Designing a nanobody against a PRC-barrel protein

The target is a PRC-barrel domain-containing protein, or possibly just one domain of it. The binding site combines a hydrophobic loop, neighbouring strands and a more polar stretch running between two helices. All structures and effects on binding described here come from computer prediction, not laboratory experiments.

Target sequence: MTDFMADSRNDLIASDRVEGTDVYNREGEHLGKIDNFMVEKRSGQVRYAVLSFGGFLGIGNDHYPLPWSVLTYDTDKGGYVIDLDKDVLDNAPRYAADARPDYDEAYGRNVYQYYGVVYPW

Starting nanobody: QVQLQESGGGLVQAGGSLRLSCAAAGRSISTYDMGWFRQAPGKEREFVGTMYSALGSTYYADSVKGRFIISRDNAKNTVYLQMNSLKPEDTAVYYCAAYKFSLSTLEEYYYWGQGTQVTVSS

Computed backbone of the complex, before any changes:
Amino acid sequence: MTDFMADSRNDLIASDRVEGTDVYNREGEHLGKIDNFMVEKRSGQVRYAVLSFGGFLGIGNDHYPLPWSVLTYDTDKGGYVIDLDKDVLDNAPRYAADARPDYDEAYGRNVYQYYGVVYPW
Amino acid sequence: QVQLQESGGGLVQAGGSLRLSCAAAGRSISTYDMGWFRQAPGKEREFVGTMYSALGSTYYADSVKGRFIISRDNAKNTVYLQMNSLKPEDTAVYYCAAYKFSLSTLEEYYYWGQGTQVTVSS
Repeated sequence: MTDFMADSRNDLIASDRVEGTDVYNREGEHLGKIDNFMVEKRSGQVRYAVLSFGGFLGIGNDHYPLPWSVLTYDTDKGGYVIDLDKDVLDNAPRYAADARPDYDEAYGRNVYQYYGVVYPW
Repeated sequence: QVQLQESGGGLVQAGGSLRLSCAAAGRSISTYDMGWFRQAPGKEREFVGTMYSALGSTYYADSVKGRFIISRDNAKNTVYLQMNSLKPEDTAVYYCAAYKFSLSTLEEYYYWGQGTQVTVSS
């Protein structure tokens, strides 16, 4: 593959490659998978990836809304790497998979503020 | 390192309300997911509900949804379970639990209280 294959496919990923993709930390440890992503209805912009990981005392699954910019795709692993310190997710905003909150402006500002990412709305 | 002590249990008539408290000592609960479980005589312990540490999202078992409300007061290091519209089937020992998973160590940290009896008469 040449360095100058600068077509739209080099900058794009199919949605089914995002959903169900494994997620790792910087040390290569498997954390969970992308359950889905939240797309702005009018613009088509992806605002969040939703990591599925854990659960309260092993009950259910927890969903972690992540700003897209904290993920980097790693072709060698075939998945995403969270470009964050290991303990950041320990206190991160999360919810039970069966009790998804409204992703309104107040929620979004709190999530983005936690990760130190500029809120785009 | 976290000691949990439930209180507020007792006898109440069906349709009544009761508020349980879970006071924590030893460490702040602000970073812990806090939850309630219950165990009726001869039955397995069952999940009642949880409040997540960040942003305070909650999740309830279907059997109590809409009747029970979890809240916390970080200044008092205390979690509450407000139980409304109580039914005889809510009779159980209620346990408070604190839970945290550390990605740094890949270990679970969990603590249980000793329980408080709630009895709902018909």

Numbering runs sequentially along each chain and follows no antibody scheme. At the start, the binder's framework and CDR3 cover target Phe56, Leu57 and Ile59, CDR3 also reaches target Phe53 and Leu89, and CDR2 lies along target Pro93 to Ala99. Every swap is made in the binder, and each variant is compared with the current lead, initially the starting nanobody.

1. Is Y52E + A54H predicted to bind better or worse than the current lead? Far worse. In CDR2, Tyr52 hydrogen-bonds to target Asp62 and packs against it and target Arg94, Tyr95 and Ala96, while Ala54 rests on target Pro93. The variant has no reliable binding pose. Glutamate may be repelled by target Asp62, but the two swaps cannot be judged separately here.

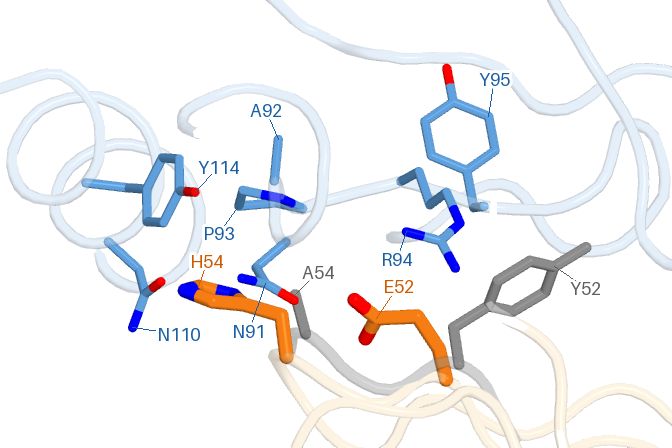
Y52E + A54H near target Pro93, Arg94 and Tyr95, with old side chains in gray, new ones in orange and target residues in blue. Throughout, dashed lines are the polar contacts of just the one model drawn; the description keeps to bonds found in a majority of the models.

2. Up, down or flat: predicted binding after Y99F? Sharply down. Tyr99 in CDR3 packs against target Phe56 and Leu57, and with phenylalanine the model cannot place the binder with confidence. Only a hydroxyl is removed, so a polar tip may matter here, although the tyrosine's contacts do not show why.

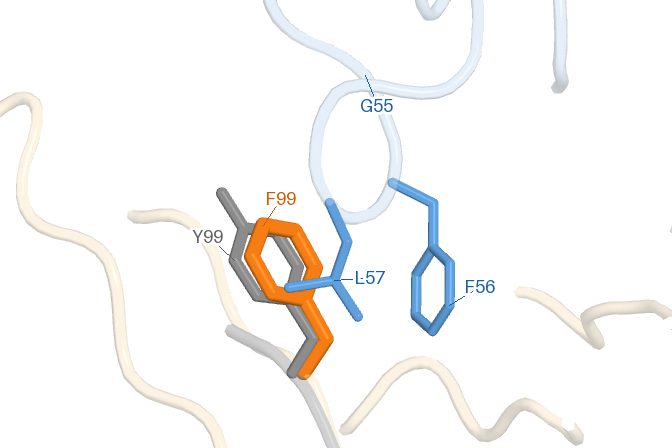
Y99F beside target Gly55, Phe56 and Leu57.

3. Is modelled binding impaired by F101N? No, it is preserved. Phe101 in CDR3 packs against target Phe53, whereas asparagine only grazes that residue and target Asp90. Binder Thr31 and Ala54 also lose packing contacts. The ring seems dispensable, but with no clear gain the lead is unchanged.

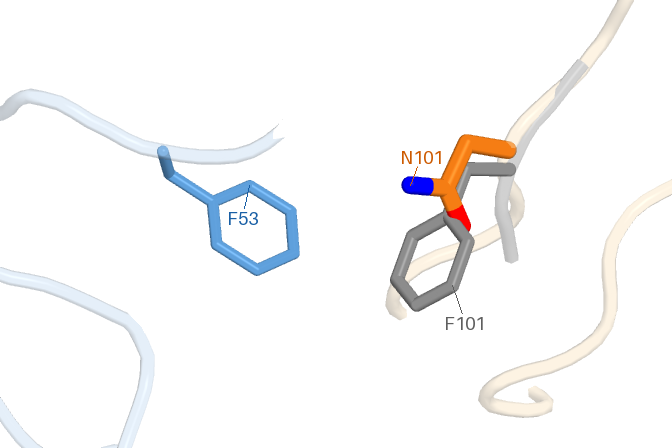
F101N beside target Phe53.

4. Should we expect L106H to bind better or worse than the current lead? Better, and it becomes the new lead. Both leucine and histidine at this CDR3 position merely brush target Glu29. A polar ring may suit that acidic neighbour, but the contacts leave the gain unexplained.

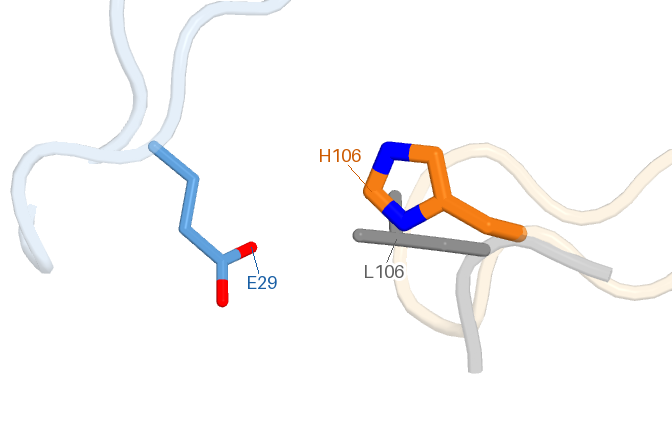
L106H beside target Glu29.

5. Does predicted binding go up, go down or stay flat after T31D + S53G? It goes far down. Thr31 in CDR1 lightly touches target Asn91, and Ser53 in CDR2 hydrogen-bonds to target Arg94. No dependable pose remains after the swaps. The added charge, the missing hydroxyl or a more flexible loop could each be responsible.

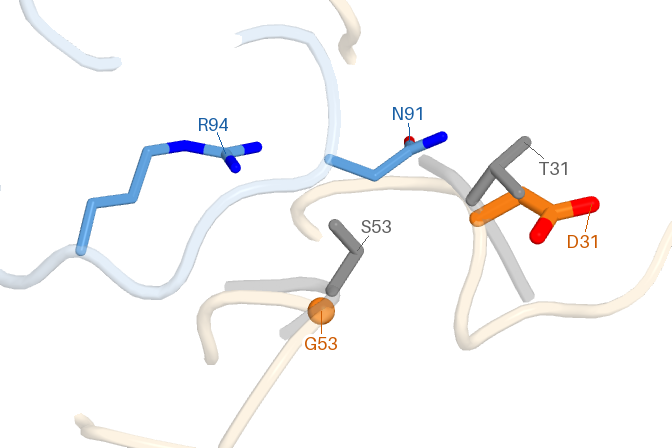
T31D + S53G near target Asn91 and Arg94.

6. Does S57G impair computed binding? Yes, it does. Ser57 in CDR2 hydrogen-bonds to the backbone of target Arg94 and packs against target Tyr95, while glycine makes no lasting contact. Binder His106 gains packing on target Glu29, but this apparently cannot make up for losing a polar side chain at 57.

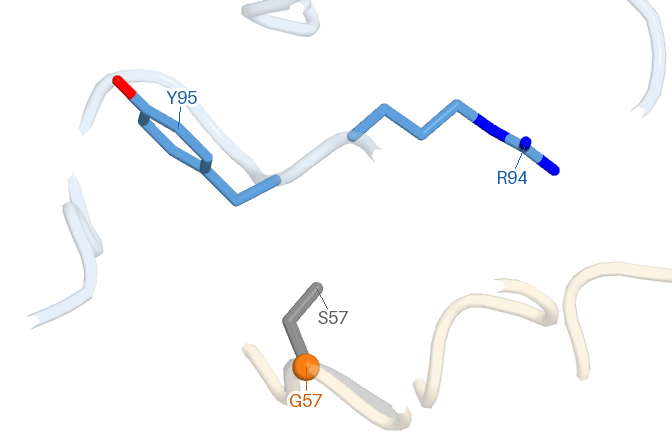
S57G beside target Arg94 and Tyr95.

7. Is Y52N expected to bind better or worse than the current lead? Much worse, with no trustworthy pose. Asparagine can form hydrogen bonds, but it is probably too short to reach target Asp62 and cover target Arg94 to Ala96 as tyrosine does.

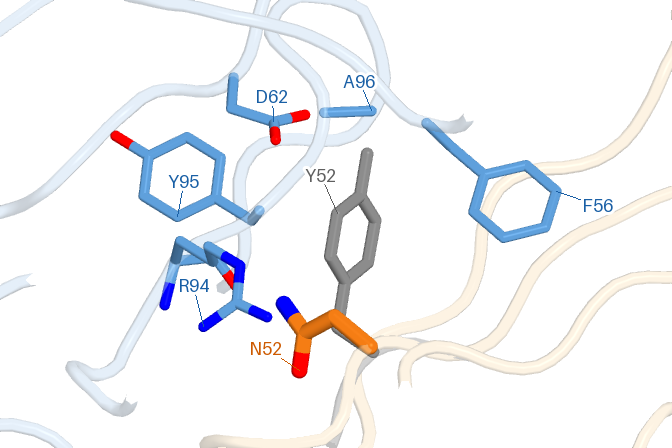
Y52N overlaid on the lead's pose, near target Asp62, Arg94, Tyr95 and Ala96.

8. Up, down or flat: modelled binding after Y52L? Steeply down, and the model finds no convincing placement. Leucine offers hydrophobic bulk but has neither tyrosine's flat ring nor a group to bond with target Asp62. Greasy packing alone seems insufficient.

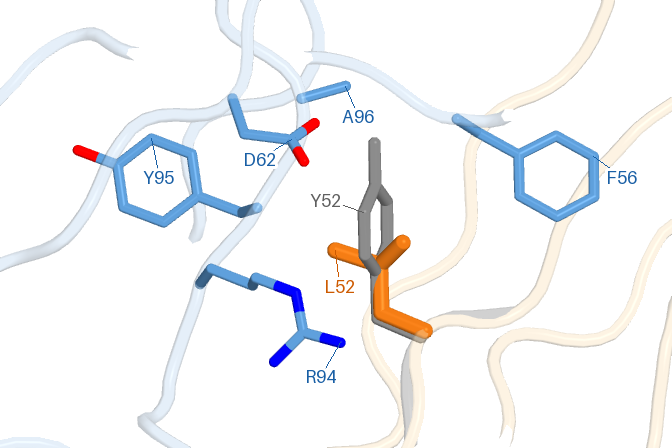
Y52L overlaid on the lead's pose, near target Asp62, Arg94, Tyr95 and Ala96.

9. Is predicted binding impaired by F101I? Not at all; it is enhanced, and the swap joins L106H in the lead. Isoleucine keeps the packing against target Phe53. Binder His106 now also packs there and hydrogen-bonds to the backbone of target His30. A smaller hydrophobic residue may let CDR3 settle while keeping contact that asparagine largely gives up.

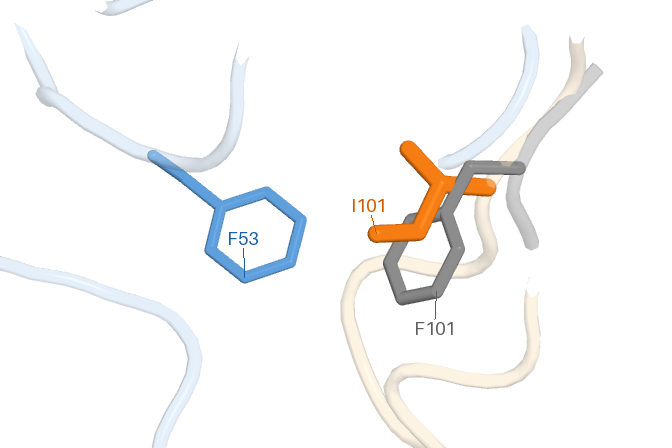
F101I beside target Phe53.

10. Would H106F bind better or worse than the current lead in the model? Worse. Phenylalanine packs against target Glu29, Leu31 and Phe53, but loses histidine's hydrogen bond to the backbone of target His30. Since histidine also outperforms leucine, this position appears to prefer a side chain that can hydrogen-bond.

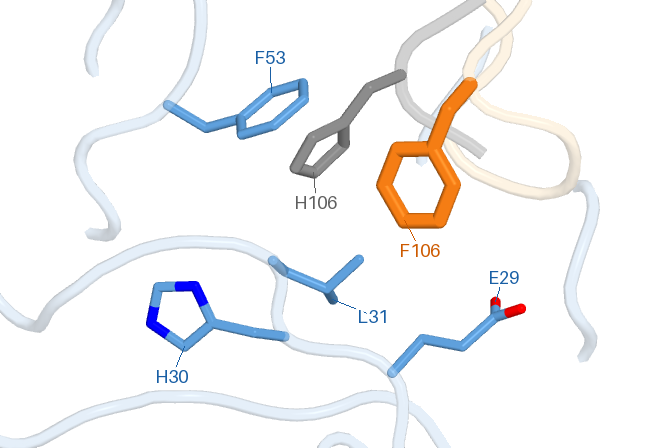
H106F among target Glu29, His30, Leu31 and Phe53.

11. Is computed binding up, down or flat after L55W? Down. Leu55 in CDR2 packs against target Pro93, Tyr107 and Asn110. Tryptophan keeps these contacts and adds target Val111 and Tyr114, so lost contact is not the explanation. The large ring may fit awkwardly against this helix.

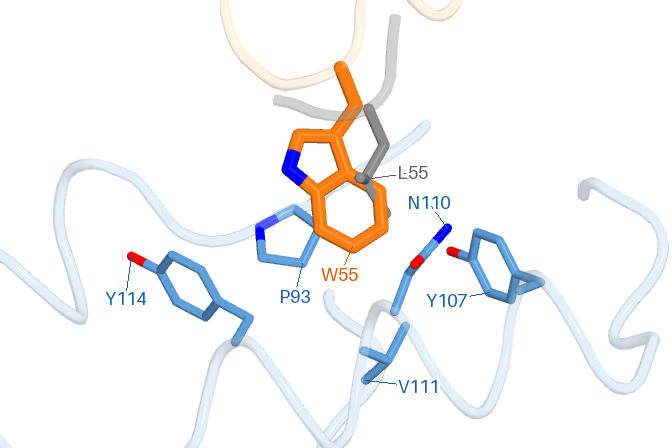
L55W among target Pro93, Tyr107, Asn110, Val111 and Tyr114.

12. Is predicted binding impaired by Y52F? Yes, severely, and no reliable pose emerges. Phenylalanine keeps the ring and lacks only the hydroxyl that bonds to target Asp62. Taken with the asparagine and leucine variants, this suggests the site needs a hydrogen-bonding group held at tyrosine's reach.

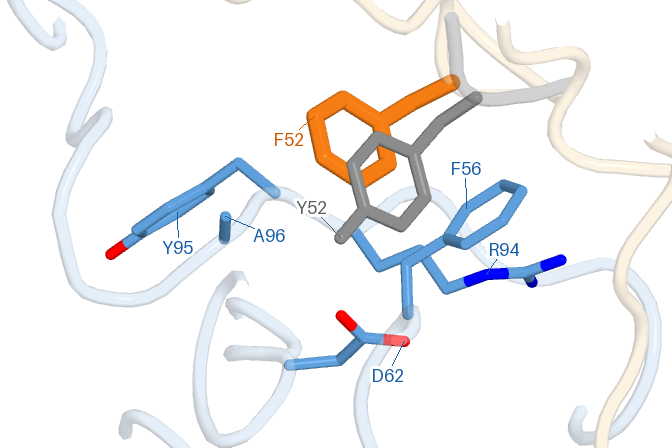
Y52F near target Asp62, Arg94, Tyr95 and Ala96.

13. Is T58D + S104Y predicted to bind better or worse than the current lead? Worse. In CDR2, Thr58 grazes target Ala99, and aspartate has no stable contact. In CDR3, Ser104 touches the target only lightly, whereas tyrosine packs against target Asn25, Lys86 and Leu89 and hydrogen-bonds to target Glu27 and, through backbone, Asp90. Meanwhile, binder Tyr52 loses packing on target Tyr95 and Ala96, and binder Ser57 loses its bond to target Arg94. The CDR2 losses may outweigh the CDR3 gains, though neither swap is isolated.

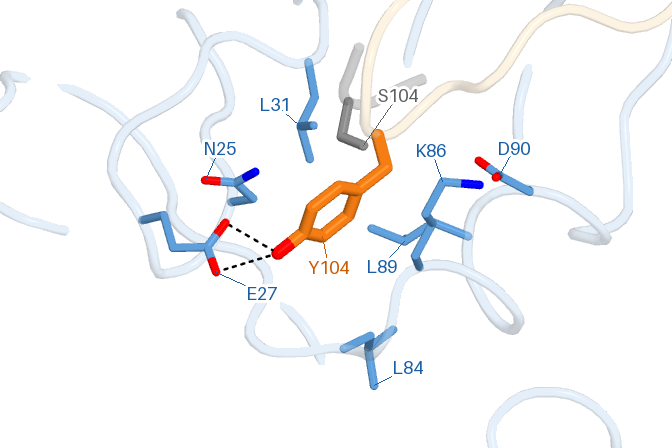
S104Y among target Asn25, Glu27, Lys86, Leu89 and Asp90.

14. Up, down or flat: expected binding after Y99R? Up, so the lead takes on Arg99. Arginine gives up tyrosine's packing on target Leu57 but stays against target Phe56 and forms a salt bridge with target Asp62. Binder Asp33 also no longer sits close to that like charge. These changes plausibly outweigh arginine's nearness to positive target Arg94, and they fit the earlier hint that position 99 needs a polar tip.

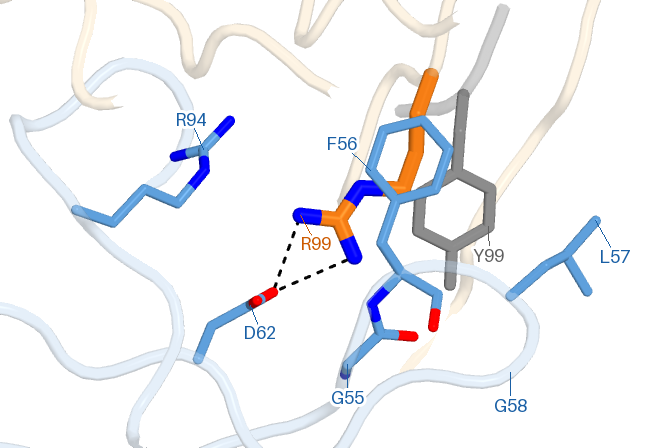
Y99R near target Phe56, Leu57, Asp62 and Arg94.

15. Does S104L impair modelled binding? Yes. Ser104 now packs against target Glu29. Leucine does too and adds target Lys86, while binder Ile101 loses contact with target Asp90. A bulky hydrophobic group probably suits these charged neighbours poorly, and bulk could also have contributed to the tyrosine result.

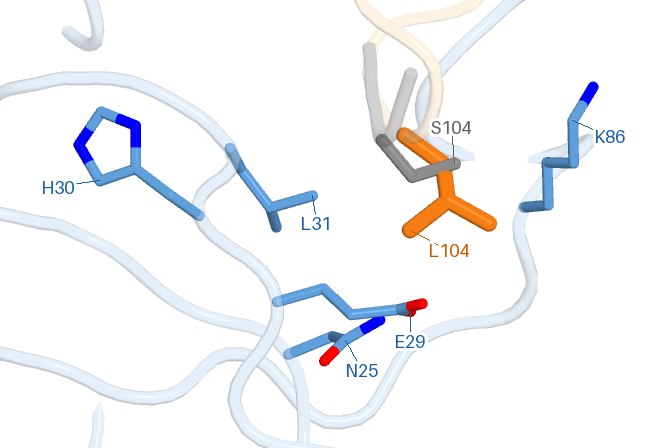
S104L near target Glu29 and Lys86.

16. Should we expect S57N + Y110V to bind better or worse than the current lead? Better, and both swaps are carried forward. In this lead, Ser57 only packs against target Tyr95; asparagine restores the hydrogen bond to the backbone of target Arg94. In CDR3, valine keeps Tyr110's packing on target Phe56 and Leu57 but drops its bond to the latter's backbone. Binder Tyr52 gains a bond to the backbone of target Ala96, while binder Ser53 loses its bond to target Arg94. CDR2 may be better seated overall, but neither swap can take the credit alone.

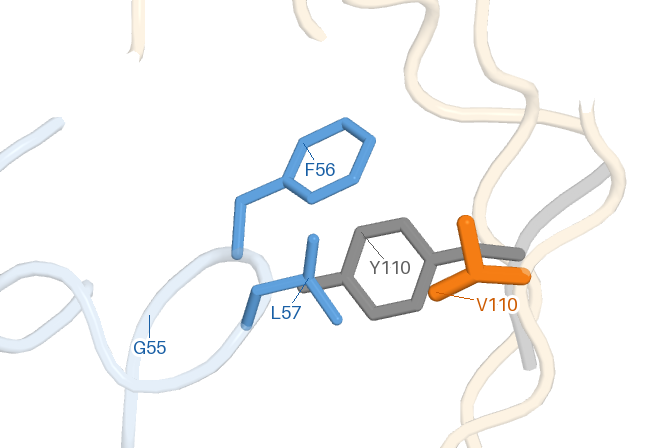
Y110V beside target Gly55, Phe56 and Leu57.

17. Does predicted binding go up, go down or stay flat after A54Q? It stays flat, so the lead keeps Ala54. Glutamine retains alanine's contact with target Pro93 and adds target Ala92 and Tyr114. There seems to be room here, but little reward for filling it.

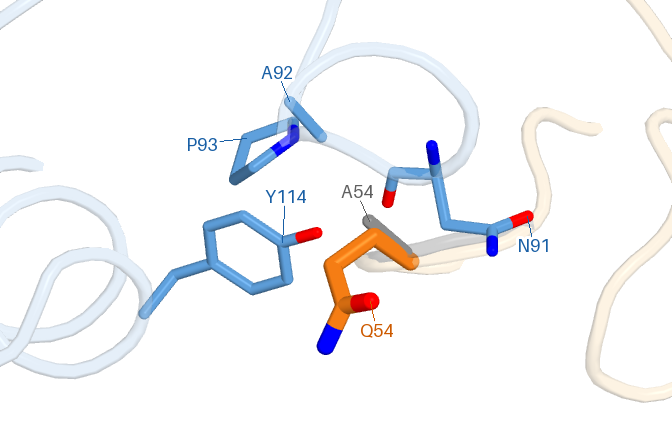
A54Q near target Ala92, Pro93 and Tyr114.

18. Is computed binding impaired by G35T? No, it is about the same, and the lead stands. Gly35 in CDR1 skims target Phe56, while threonine makes no consistent contact. Binder Ser53 regains its bond to target Arg94 and binder Ile101 gains packing, but binder Asp33 and Phe37 lose contact with target Phe56. The changes may roughly cancel.

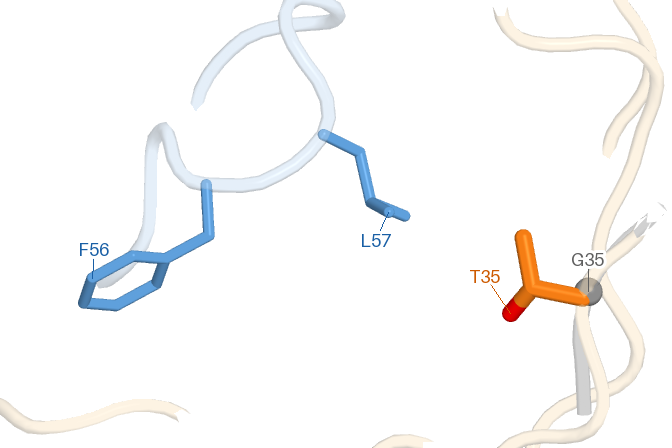
G35T near target Phe56 and Leu57.

The best design overall carries S57N + Y99R + F101I + L106H + Y110V. It is predicted to bind far better than the starting nanobody, with a confidently modelled interface.

Final sequence: QVQLQESGGGLVQAGGSLRLSCAAAGRSISTYDMGWFRQAPGKEREFVGTMYSALGNTYYADSVKGRFIISRDNAKNTVYLQMNSLKPEDTAVYYCAARKISLSTHEEYVYWGQGTQVTVSS

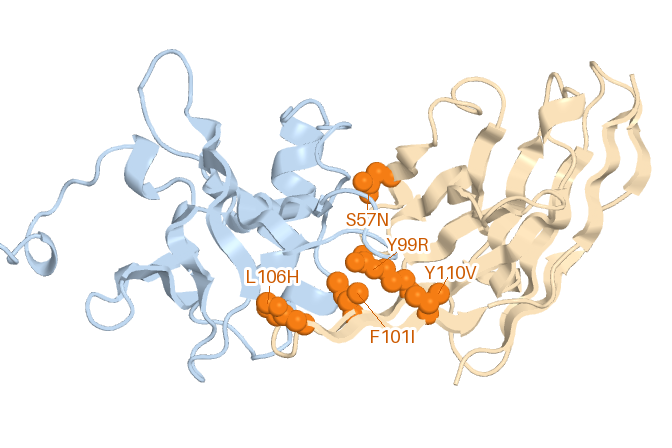
The whole final complex, with the target in pale blue, the binder in pale orange and side chains that differ from the start as orange spheres.

What does this target want from a binder? The predictions favor two partners for target Asp62: tyrosine at binder position 52, where every replacement tried loses the pose, and arginine at 99. They also favor side chains that hydrogen-bond to target backbone, with histidine at 106 reaching target His30 and a small polar residue at 57 reaching target Arg94.

Hydrophobic packing carries much of the remaining modelled interface. Binder Phe37, Phe47, Val110 and Trp112 cover the target's Phe56 to Ile59 loop, and binder Leu103 meets target Phe53 and Leu89, though of these only position 110 is varied. Medium-sized aliphatic residues are favored at binder positions 55 and 101, even though Ile101 has no clear target contact in the final model.

The predictions argue against phenylalanine at binder positions 52, 99 and 106, glycine at 57, tryptophan at 55 and bulk at 104. Touching more of this target is not enough: the favored side chains fit their space and give its polar groups a partner.